# Fitting a nanobody to steroid delta-isomerase

The surface this nanobody covers on steroid delta-isomerase is built from a short stretch of helix, several strands and neighbouring loops. Aromatic and aliphatic side chains make up much of it, with polar and acidic groups among them.

The target sequence: MGASRETILETIQKYVDLVATGSSADVVALYADGATLEDPVGSDVLTTREQIASFYGTLDGLEQSGRLLFARVAGNEAAFSFELATKAGDQTFTLAPIDVMTFDDDGRITSMRAFWSGEDMAVS

The starting nanobody: QVQLVETGGGLVQPGGSLRLSCTASGFIGYIVNSTWYRQAPGKQRELVAVIFPFRSLENYTDSVRGRFTISRDNTKNMVYLQMNSLKPEDTAVYYCNVNNDGSWGQGTQVTVSS

Predicted complex (target, then binder):
């Protein structure tokens, strides 16, 4: 049986919250063993927990806010977008990637692919 | 205590190139964002370029886009600004900053004149 739609939506919201204001360790804990990460799509696929932890480790200490914009769940897969705003000095840098994830039966992330490019970042 | 040292400035003719370097020390953890600013005489300090190590996101002020490239070497805690096709309007003291720290280095002078 797969993870429920409700579990998947809860994981997505938790991911958004943790990426924005949580610790990188808490984000990594959402991933299943053996999971893969491709962020952005077209870059090297990360295939080990150590690689994924290193990727998210640069979130620690950022002054950020995030909000989920939309999510669509189909079976054990989902596509969603969230807005992540990062403060640097008196400016704010905002990116809203589209993420596609797959999940195991316990609702842990088994793969993540993020769609964005530098042209998608706004400065205000 | 964050300490910032900018190097690589100099006198160059229009169309020339320079590579600026920024060494940062005295902070805890990784560089989570890095910026280059510049200040011309009698003007406010303005953002030139920003890079976030997370996803290697970078952005530039319009006047330098396509000519300047910000980059980093996280293993050496170094941030760079490669400046190509330099114009007299790029003349300024250039400053780096990391992690939105309130500390500033002395900057490095870039002068573009014939």
């Amino acid at each position: 049986m797969g993870a429920s739609r409700e579990t998947i939506l809860e994981t997505i919201q938790k991911y958004v919250d943790l990426v924005a204001t949580g610790s990188s360790a808490d984000v990594v804990a959402l991933y299943a063993d053996g999971a893969t990460l491709e962020d952005p799509v077209g870059s090297d696929v990360l295939t080990t927990r150590e690689q994924i932890a290193s990727f998210y480790g640069t979130l620690d200490g950022l002054e950020q806010s995030g909000r989920l914009l939309f999510a669509r769940v189909a079976g054990n897969e989902a596509a969603f977008s969230f807005e992540l705003a990062t403060k640097a000095g008196d400016q704010t840098f905002t990116l809203a990637p589209i993420d596609v994830m797959t999940f195991d039966d316990d609702g842990r992330i088994t793969s993540m692919r993020a769609f964005w490019s530098g042209e998608d970042m706004a400065v205000s | 205590q964050v300490q910032l040292v900018e190097t690589g400035g100099g006198l160059v003719q229009p169309g020339g190139s320079l590579r600026l370097s920024c060494t940062a020390s005295g902070f805890i953890g990784y560089i989570v964002n890095s910026t280059w600013y510049r200040q011309a005489p009698g003007k406010q300090r303005e953002l030139v370029a920003v890079i976030f190590p997370f996803r290697s996101l970078e952005n530039y002020t319009d006047s330098v886009r396509g000519r300047f490239t910000i980059s980093r070497d996280n293993t050496k805690n170094m941030v760079y600004l490669q400046m190509n096709s330099l114009k007299p309007e790029d003349t300024a003291v250039y400053y780096c900053n990391v992690n939105n720290d309130g500390s500033w280095g002395q900057g490095t002078q870039v002068t573009v004149s014939s």

Residues are numbered sequentially along each chain, without an antibody numbering scheme. Every structure here, and every judgement of whether a mutation strengthens, weakens or preserves binding, comes from computation rather than measurement. Each mutant is made from and compared with the parent, meaning the best design so far, and all mutations are in the binder.

## CDR2 against the helix and strands

In the binder's second complementarity-determining region (CDR2), Val50 rests on target Phe93, while Arg55 forms a salt bridge with target Asp39 and lies against target Phe55 and Trp116. Is there any binding benefit from Val50Leu+Arg55Thr?

None; the pair is a predicted liability, and the mutant has no reliable placement on the target. Threonine cannot supply the salt bridge, and leucine may crowd its neighbours, but their effects cannot be separated.

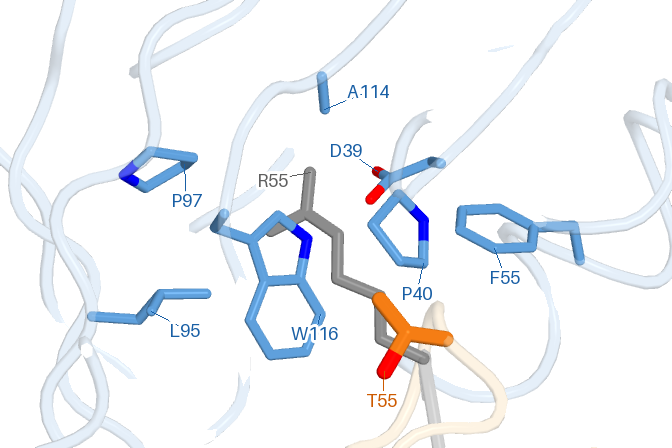
Arg55Thr is shown with the old side chain in gray, the new one in orange and target residues, including Asp39, Phe55 and Trp116, in blue. These views use one predicted model apiece and draw its polar contacts as dashes; the description keeps to bonds found in a majority of the models.

Binder Phe54 nestles against Phe55, Tyr56, Thr58 and Leu59 of the target helix, and its backbone hydrogen-bonds to that threonine. Should Phe54Ile go into the affinity-maturation round?

No; it is predicted to undermine binding. No trustworthy bound arrangement emerges. Isoleucine is still hydrophobic, but its shorter, branched shape probably covers the helix less well than a flat ring.

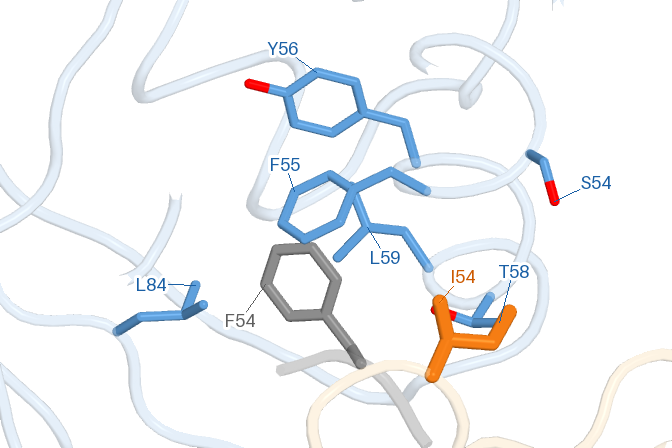
Phe54Ile is laid onto the parent's pose beside target Phe55, Tyr56, Thr58 and Leu59.

Phe54Lys+Arg55Lys replaces both the ring on the target helix and the arginine paired with target Asp39. Is binding tighter, looser or the same?

Looser, by prediction, with the binder's position left uncertain. A charge among hydrophobic helix residues is plausibly costly, though either lysine could be responsible.

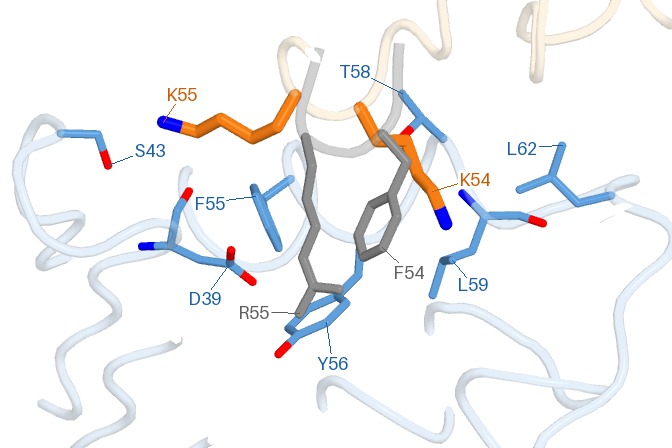
Phe54Lys+Arg55Lys is overlaid on the parent's pose near target Asp39, Phe55 and Leu59.

## CDR1 beside a target loop

Binder Val32 touches target Leu62, in the loop following the helix. Is the effect of Val32Ser on affinity positive, negative or null?

The computed effect is about null, so the parent keeps valine. Serine still reaches target Leu62, which suggests that this contact depends little on a hydrophobic side chain.

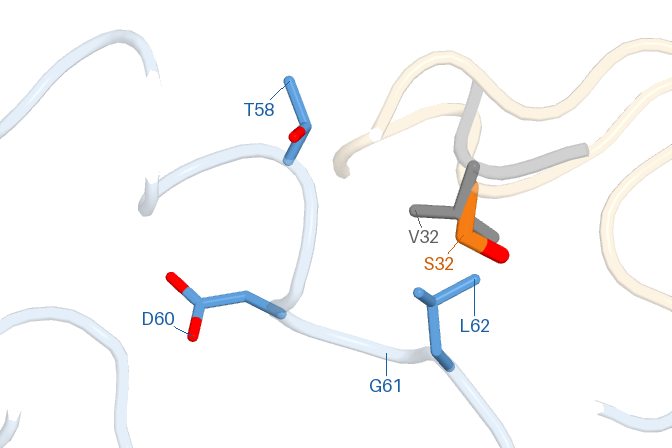
Val32Ser appears with target Thr58, Asp60, Gly61 and Leu62.

## The middle of CDR2

Arg55Lys, now alone, changes the side chain that meets target Asp39, Phe55 and Trp116 while keeping its positive charge. Is this mutant predicted to be the better binder?

No, it is predicted worse, and it cannot be placed with confidence. Charge alone appears insufficient. Arginine's flat guanidinium group reaches farther and can both pair with a carboxylate and lie against aromatic rings, which may be what this site requires.

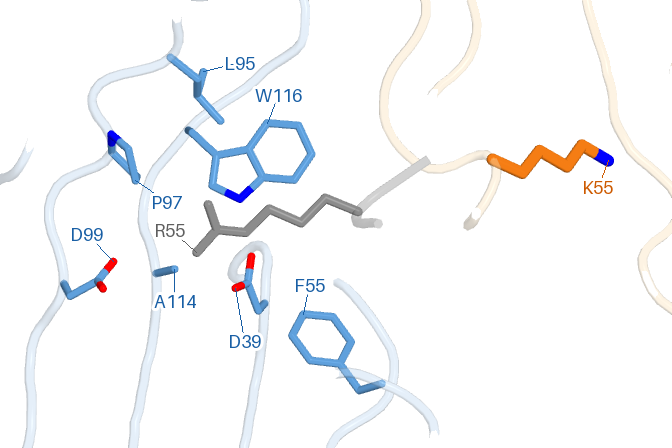
Arg55Lys is laid onto the parent's pose among target Asp39, Phe55 and Trp116.

Phe54Trp enlarges the aromatic ring that sits against target Phe55, Tyr56, Thr58 and Leu59. Does binding gain anything?

Nothing; the mutation is a modelled liability. No dependable complex is available to inspect, but the larger indole may not fit where the phenyl ring does.

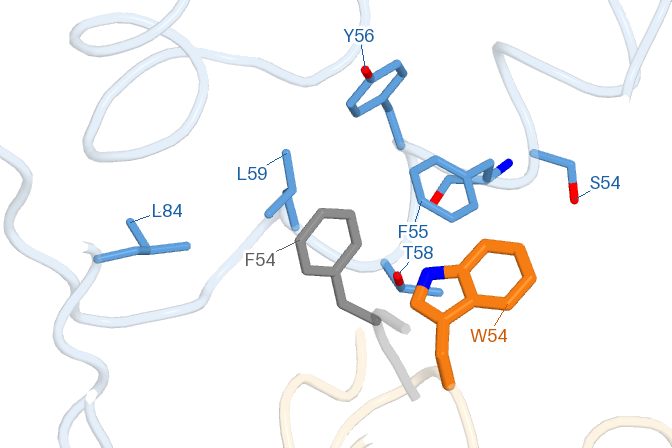
Phe54Trp is overlaid on the parent's pose beside target Phe55, Tyr56, Leu59 and Leu84.

## CDR3 at the turn between strands

Binder Asn100 hydrogen-bonds to the backbone of target Lys87 and Gly89 and leans on Ala88 between them. Does Asn100Asp belong in the affinity-maturation round?

It is optional; predicted binding seems unaffected, and the parent keeps asparagine. Aspartate loses the hydrogen bonds and only grazes target Ala88 and Gly89. Those bonds apparently add little, perhaps because water can satisfy the same backbone groups.

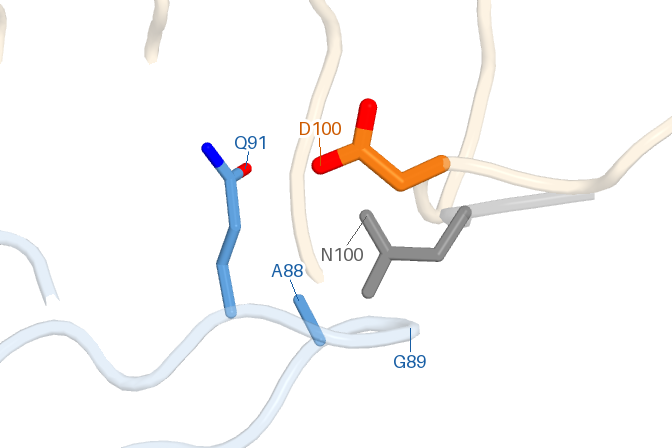
Asn100Asp is shown near target Ala88, Gly89 and Gln91, with the parent laid onto the mutant's pose.

## Across the strands and the helix

Binder Phe52 covers target Thr86, Ala88 and Phe93 on the strands, and binder Pro53 meets target Thr58 on the helix. What is the verdict on Phe52His+Pro53Tyr: tighter, looser or the same?

Looser is the prediction, and the bound geometry is unresolved. Histidine may be too polar for this patch, or tyrosine too bulky for the loop; the pair does not tell us which.

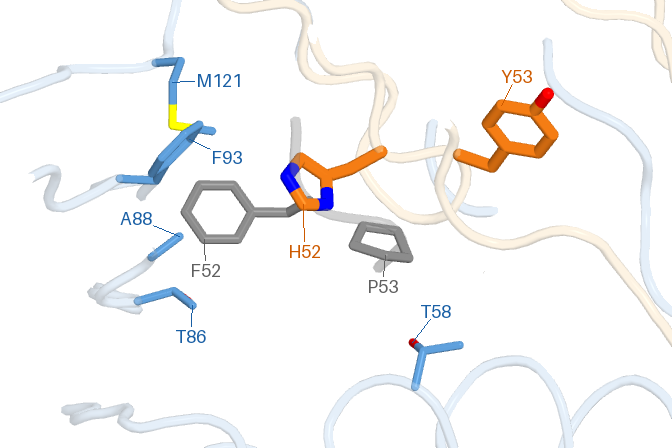
Phe52His+Pro53Tyr appears with target Thr58, Thr86, Ala88 and Phe93.

Phe54Thr puts a small polar side chain where the ring meets target Phe55, Tyr56, Thr58 and Leu59. Is its effect on affinity positive, negative or null?

Negative, as computed. The mutant finds no convincing seat on the target, probably because threonine offers much less hydrophobic surface to the helix.

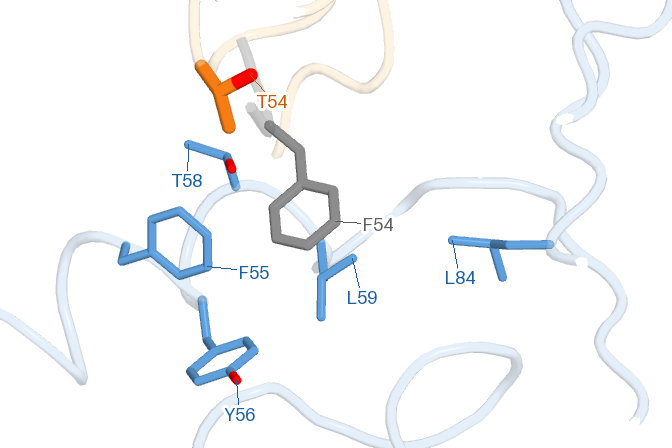
Phe54Thr is laid onto the parent's pose next to target Phe55, Tyr56, Thr58 and Leu59.

Pro53Asn+Phe54Leu changes the proline touching target Thr58 together with the ring lying along the same helix. Is this mutant expected to bind better than the parent?

No, it is expected to bind worse, and its placement is uncertain. Losing the ring is a plausible cause given the earlier mutants, but this pair isolates neither mutation.

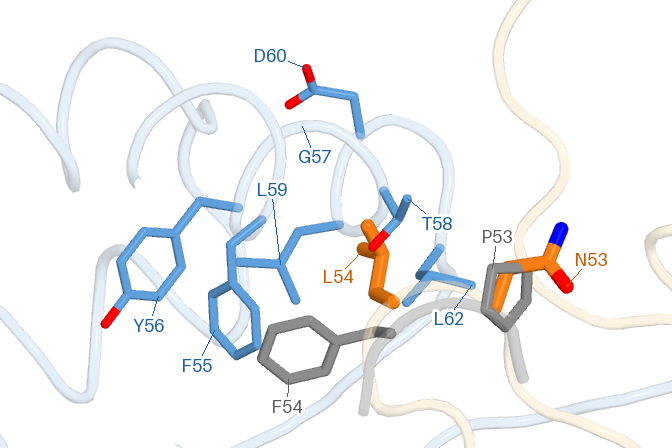
Pro53Asn+Phe54Leu is overlaid on the parent's pose along target Phe55, Thr58 and Leu59.

Phe52Met exchanges the ring over target Thr86, Ala88 and Phe93 for a flexible hydrophobic chain. Is there any binding benefit?

Yes, a predicted benefit, and this mutant becomes the parent. Methionine keeps the same partners, and binder Tyr37 gains a hydrogen bond to the backbone of target Asp90. A slimmer side chain may let the binder settle more comfortably while keeping the patch covered.

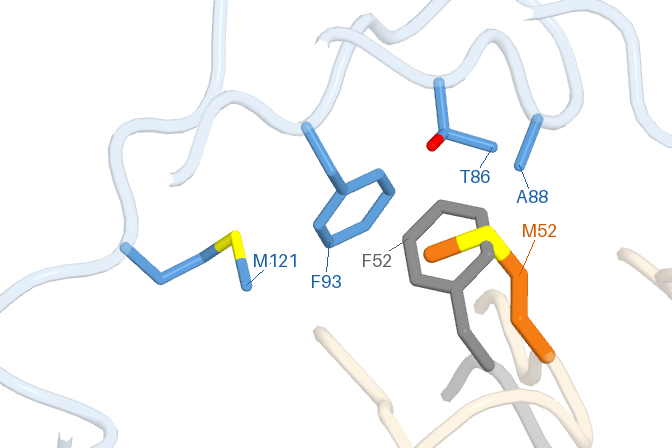
Phe52Met is shown against target Thr86, Ala88, Phe93 and Met121.

In the new parent, binder Phe54 contacts target Phe55, Thr58 and Leu59. Should Phe54Leu, on its own, go forward for affinity maturation?

No; it is predicted to undermine binding severely, and no credible bound structure results. This time the loss belongs to leucine alone, suggesting that the helix needs the ring's shape as well as its hydrophobicity.

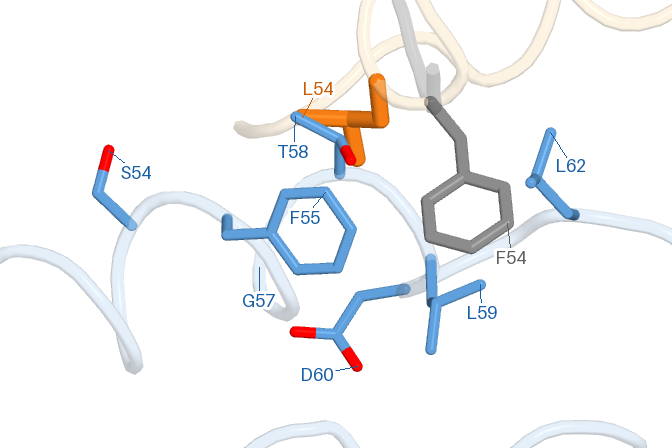
Phe54Leu is laid onto the parent's pose near target Phe55, Thr58, Leu59 and Leu62.

## CDR1 and CDR2 side by side

Binder Val32 now touches target Gly61 and Leu62, while binder Arg55 pairs with target Asp39 and rests on target Trp116. Does Val32Leu+Arg55Tyr make binding tighter, looser or the same?

Looser in the prediction, with no well-defined complex. Tyrosine offers a flat surface but no positive charge, so the missing salt bridge is a likely cause, although leucine may contribute.

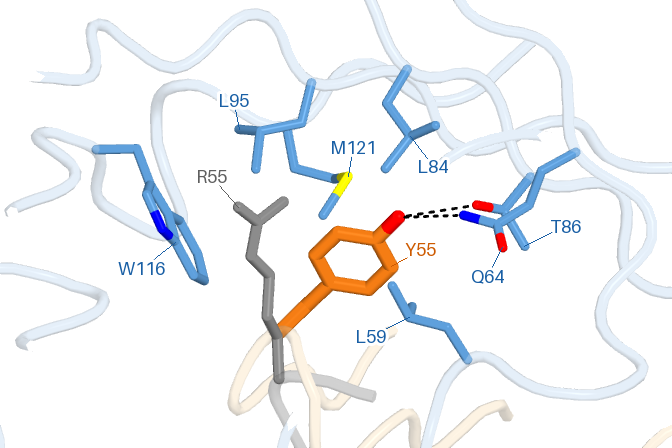
Arg55Tyr appears among target Leu84, Leu95, Trp116 and Met121.

Binder Asn33 lies against target Ala88, and binder Pro53 against target Thr58. Is the effect of Asn33Phe+Pro53Asn on affinity positive, negative or null?

Strongly positive, by prediction, and both mutations join Met52 in the parent. Binder Phe33 spreads over target Ala88 and Gly89, and Asn53 keeps the contact with target Thr58. Elsewhere, binder Met52 trades target Ala88 for Leu62, binder Leu57 reaches target Phe93, and binder Asn59 hydrogen-bonds to target Gln91. The hydrogen bonds from binder Tyr37 and Asn100 to the backbone of target Asp90 and Gly89, respectively, disappear.

The new ring may cover the small residues of the turn well, and removing proline may let CDR2 adjust, but neither mutation can be credited alone.

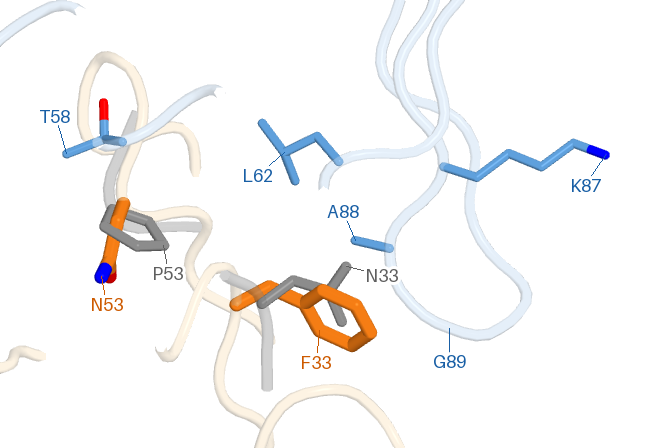
Asn33Phe+Pro53Asn is shown with target Thr58, Leu62, Lys87, Ala88 and Gly89.

## Along the CDR2 contact face

In this parent, binder Arg55 bridges to target Asp39 and lies against target Leu95 and Trp116. Is the single mutant Arg55Tyr predicted to be the better binder?

No, it is predicted far worse, and its position on the target is undetermined. Taken with the lysine result, this suggests that the site needs arginine's combination of charge and shape.

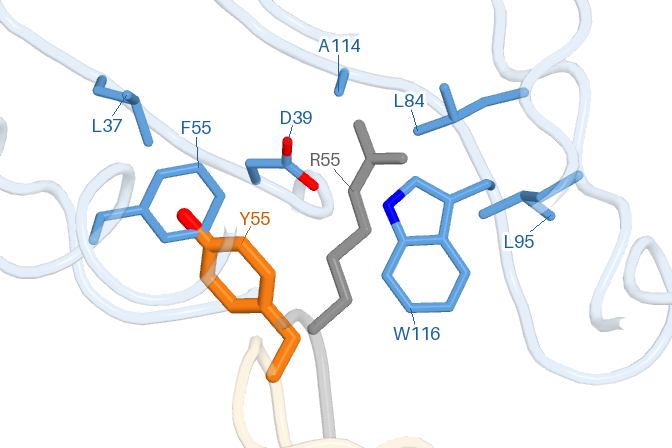
Arg55Tyr is overlaid on the parent's pose near target Asp39, Leu95 and Trp116.

Phe54Ala trims the side chain touching target Phe55, Thr58 and Leu59 to a methyl group. Does binding benefit at all?

No, it is a large predicted liability, and no reliable complex emerges. Alanine presumably leaves the helix uncovered, a loss that the parent's newer contacts do not seem to offset.

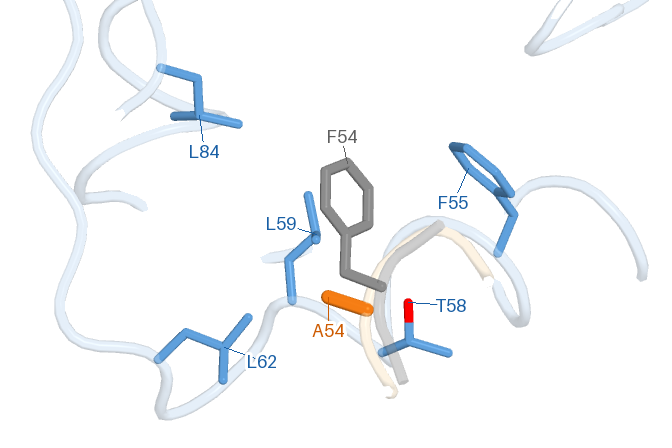
Phe54Ala appears beside target Phe55, Thr58, Leu59 and Leu84.

Binder Val50 rests on target Phe93, while binder Asn59 hydrogen-bonds to target Gln91 and also touches target Phe93 and Val123. Should Val50Asn+Asn59Asp enter the affinity-maturation round?

No; it is expected to weaken binding greatly, and the mutant cannot be positioned with any certainty. Burying a polar group and a new charge beside target Phe93 is probably costly, and aspartate lacks asparagine's side-chain hydrogen-bond donor. Either mutation could dominate.

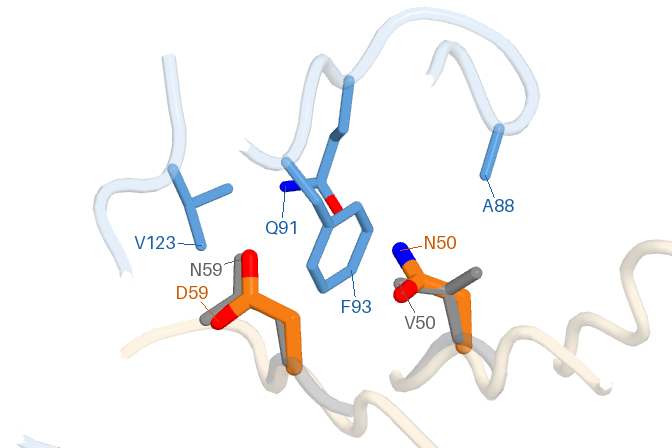
Val50Asn+Asn59Asp is laid onto the parent's pose by target Gln91, Phe93 and Val123.

Binder Met52 sits among target Leu62, Thr86 and Phe93. What is the verdict on Met52Leu: tighter, looser or the same?

Tighter, as modelled, and leucine is carried forward. Its partners are unchanged, so the contacts alone do not explain the gain. Leucine may simply give up less flexibility on binding.

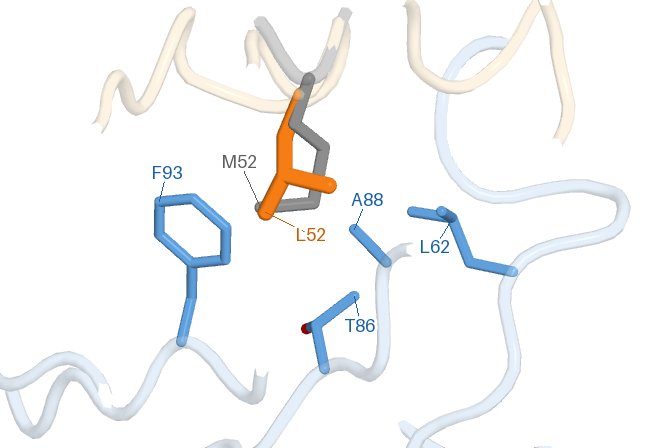
Met52Leu is shown with target Leu62, Thr86, Ala88 and Phe93.

## The interface as a whole

The best design overall carries Asn33Phe+Phe52Leu+Pro53Asn. It is predicted to bind far better than the starting nanobody, though confidence in its modelled interface is only moderate.

Its sequence: QVQLVETGGGLVQPGGSLRLSCTASGFIGYIVFSTWYRQAPGKQRELVAVILNFRSLENYTDSVRGRFTISRDNTKNMVYLQMNSLKPEDTAVYYCNVNNDGSWGQGTQVTVSS

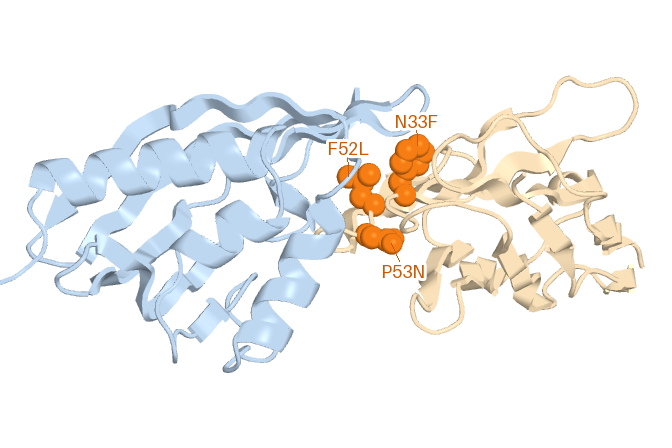
The whole final complex shows the target in pale blue and the binder in pale orange, with side chains that differ from the start as orange spheres.

The predictions favor an interface carried by CDR2, above all by binder Phe54 against the target helix and binder Arg55 against target Asp39 and Trp116. At binder position 52 they favor a medium-sized, nonaromatic hydrophobic side chain, with leucine the best of those tried. Binder Phe33 and Asn53 are favored as a pair, and binder Val50 and Asn59 are best retained beside target Phe93, though they are changed only in double mutants. Binder positions 32 and 100 look more forgiving, accepting serine and aspartate respectively in the starting design.

The predictions disfavor adding polarity or charge around target Phe93, and they disfavor every mutant tried that replaces binder Phe54 or Arg55. That includes seemingly conservative choices, such as leucine or tryptophan for the phenylalanine and lysine for the arginine.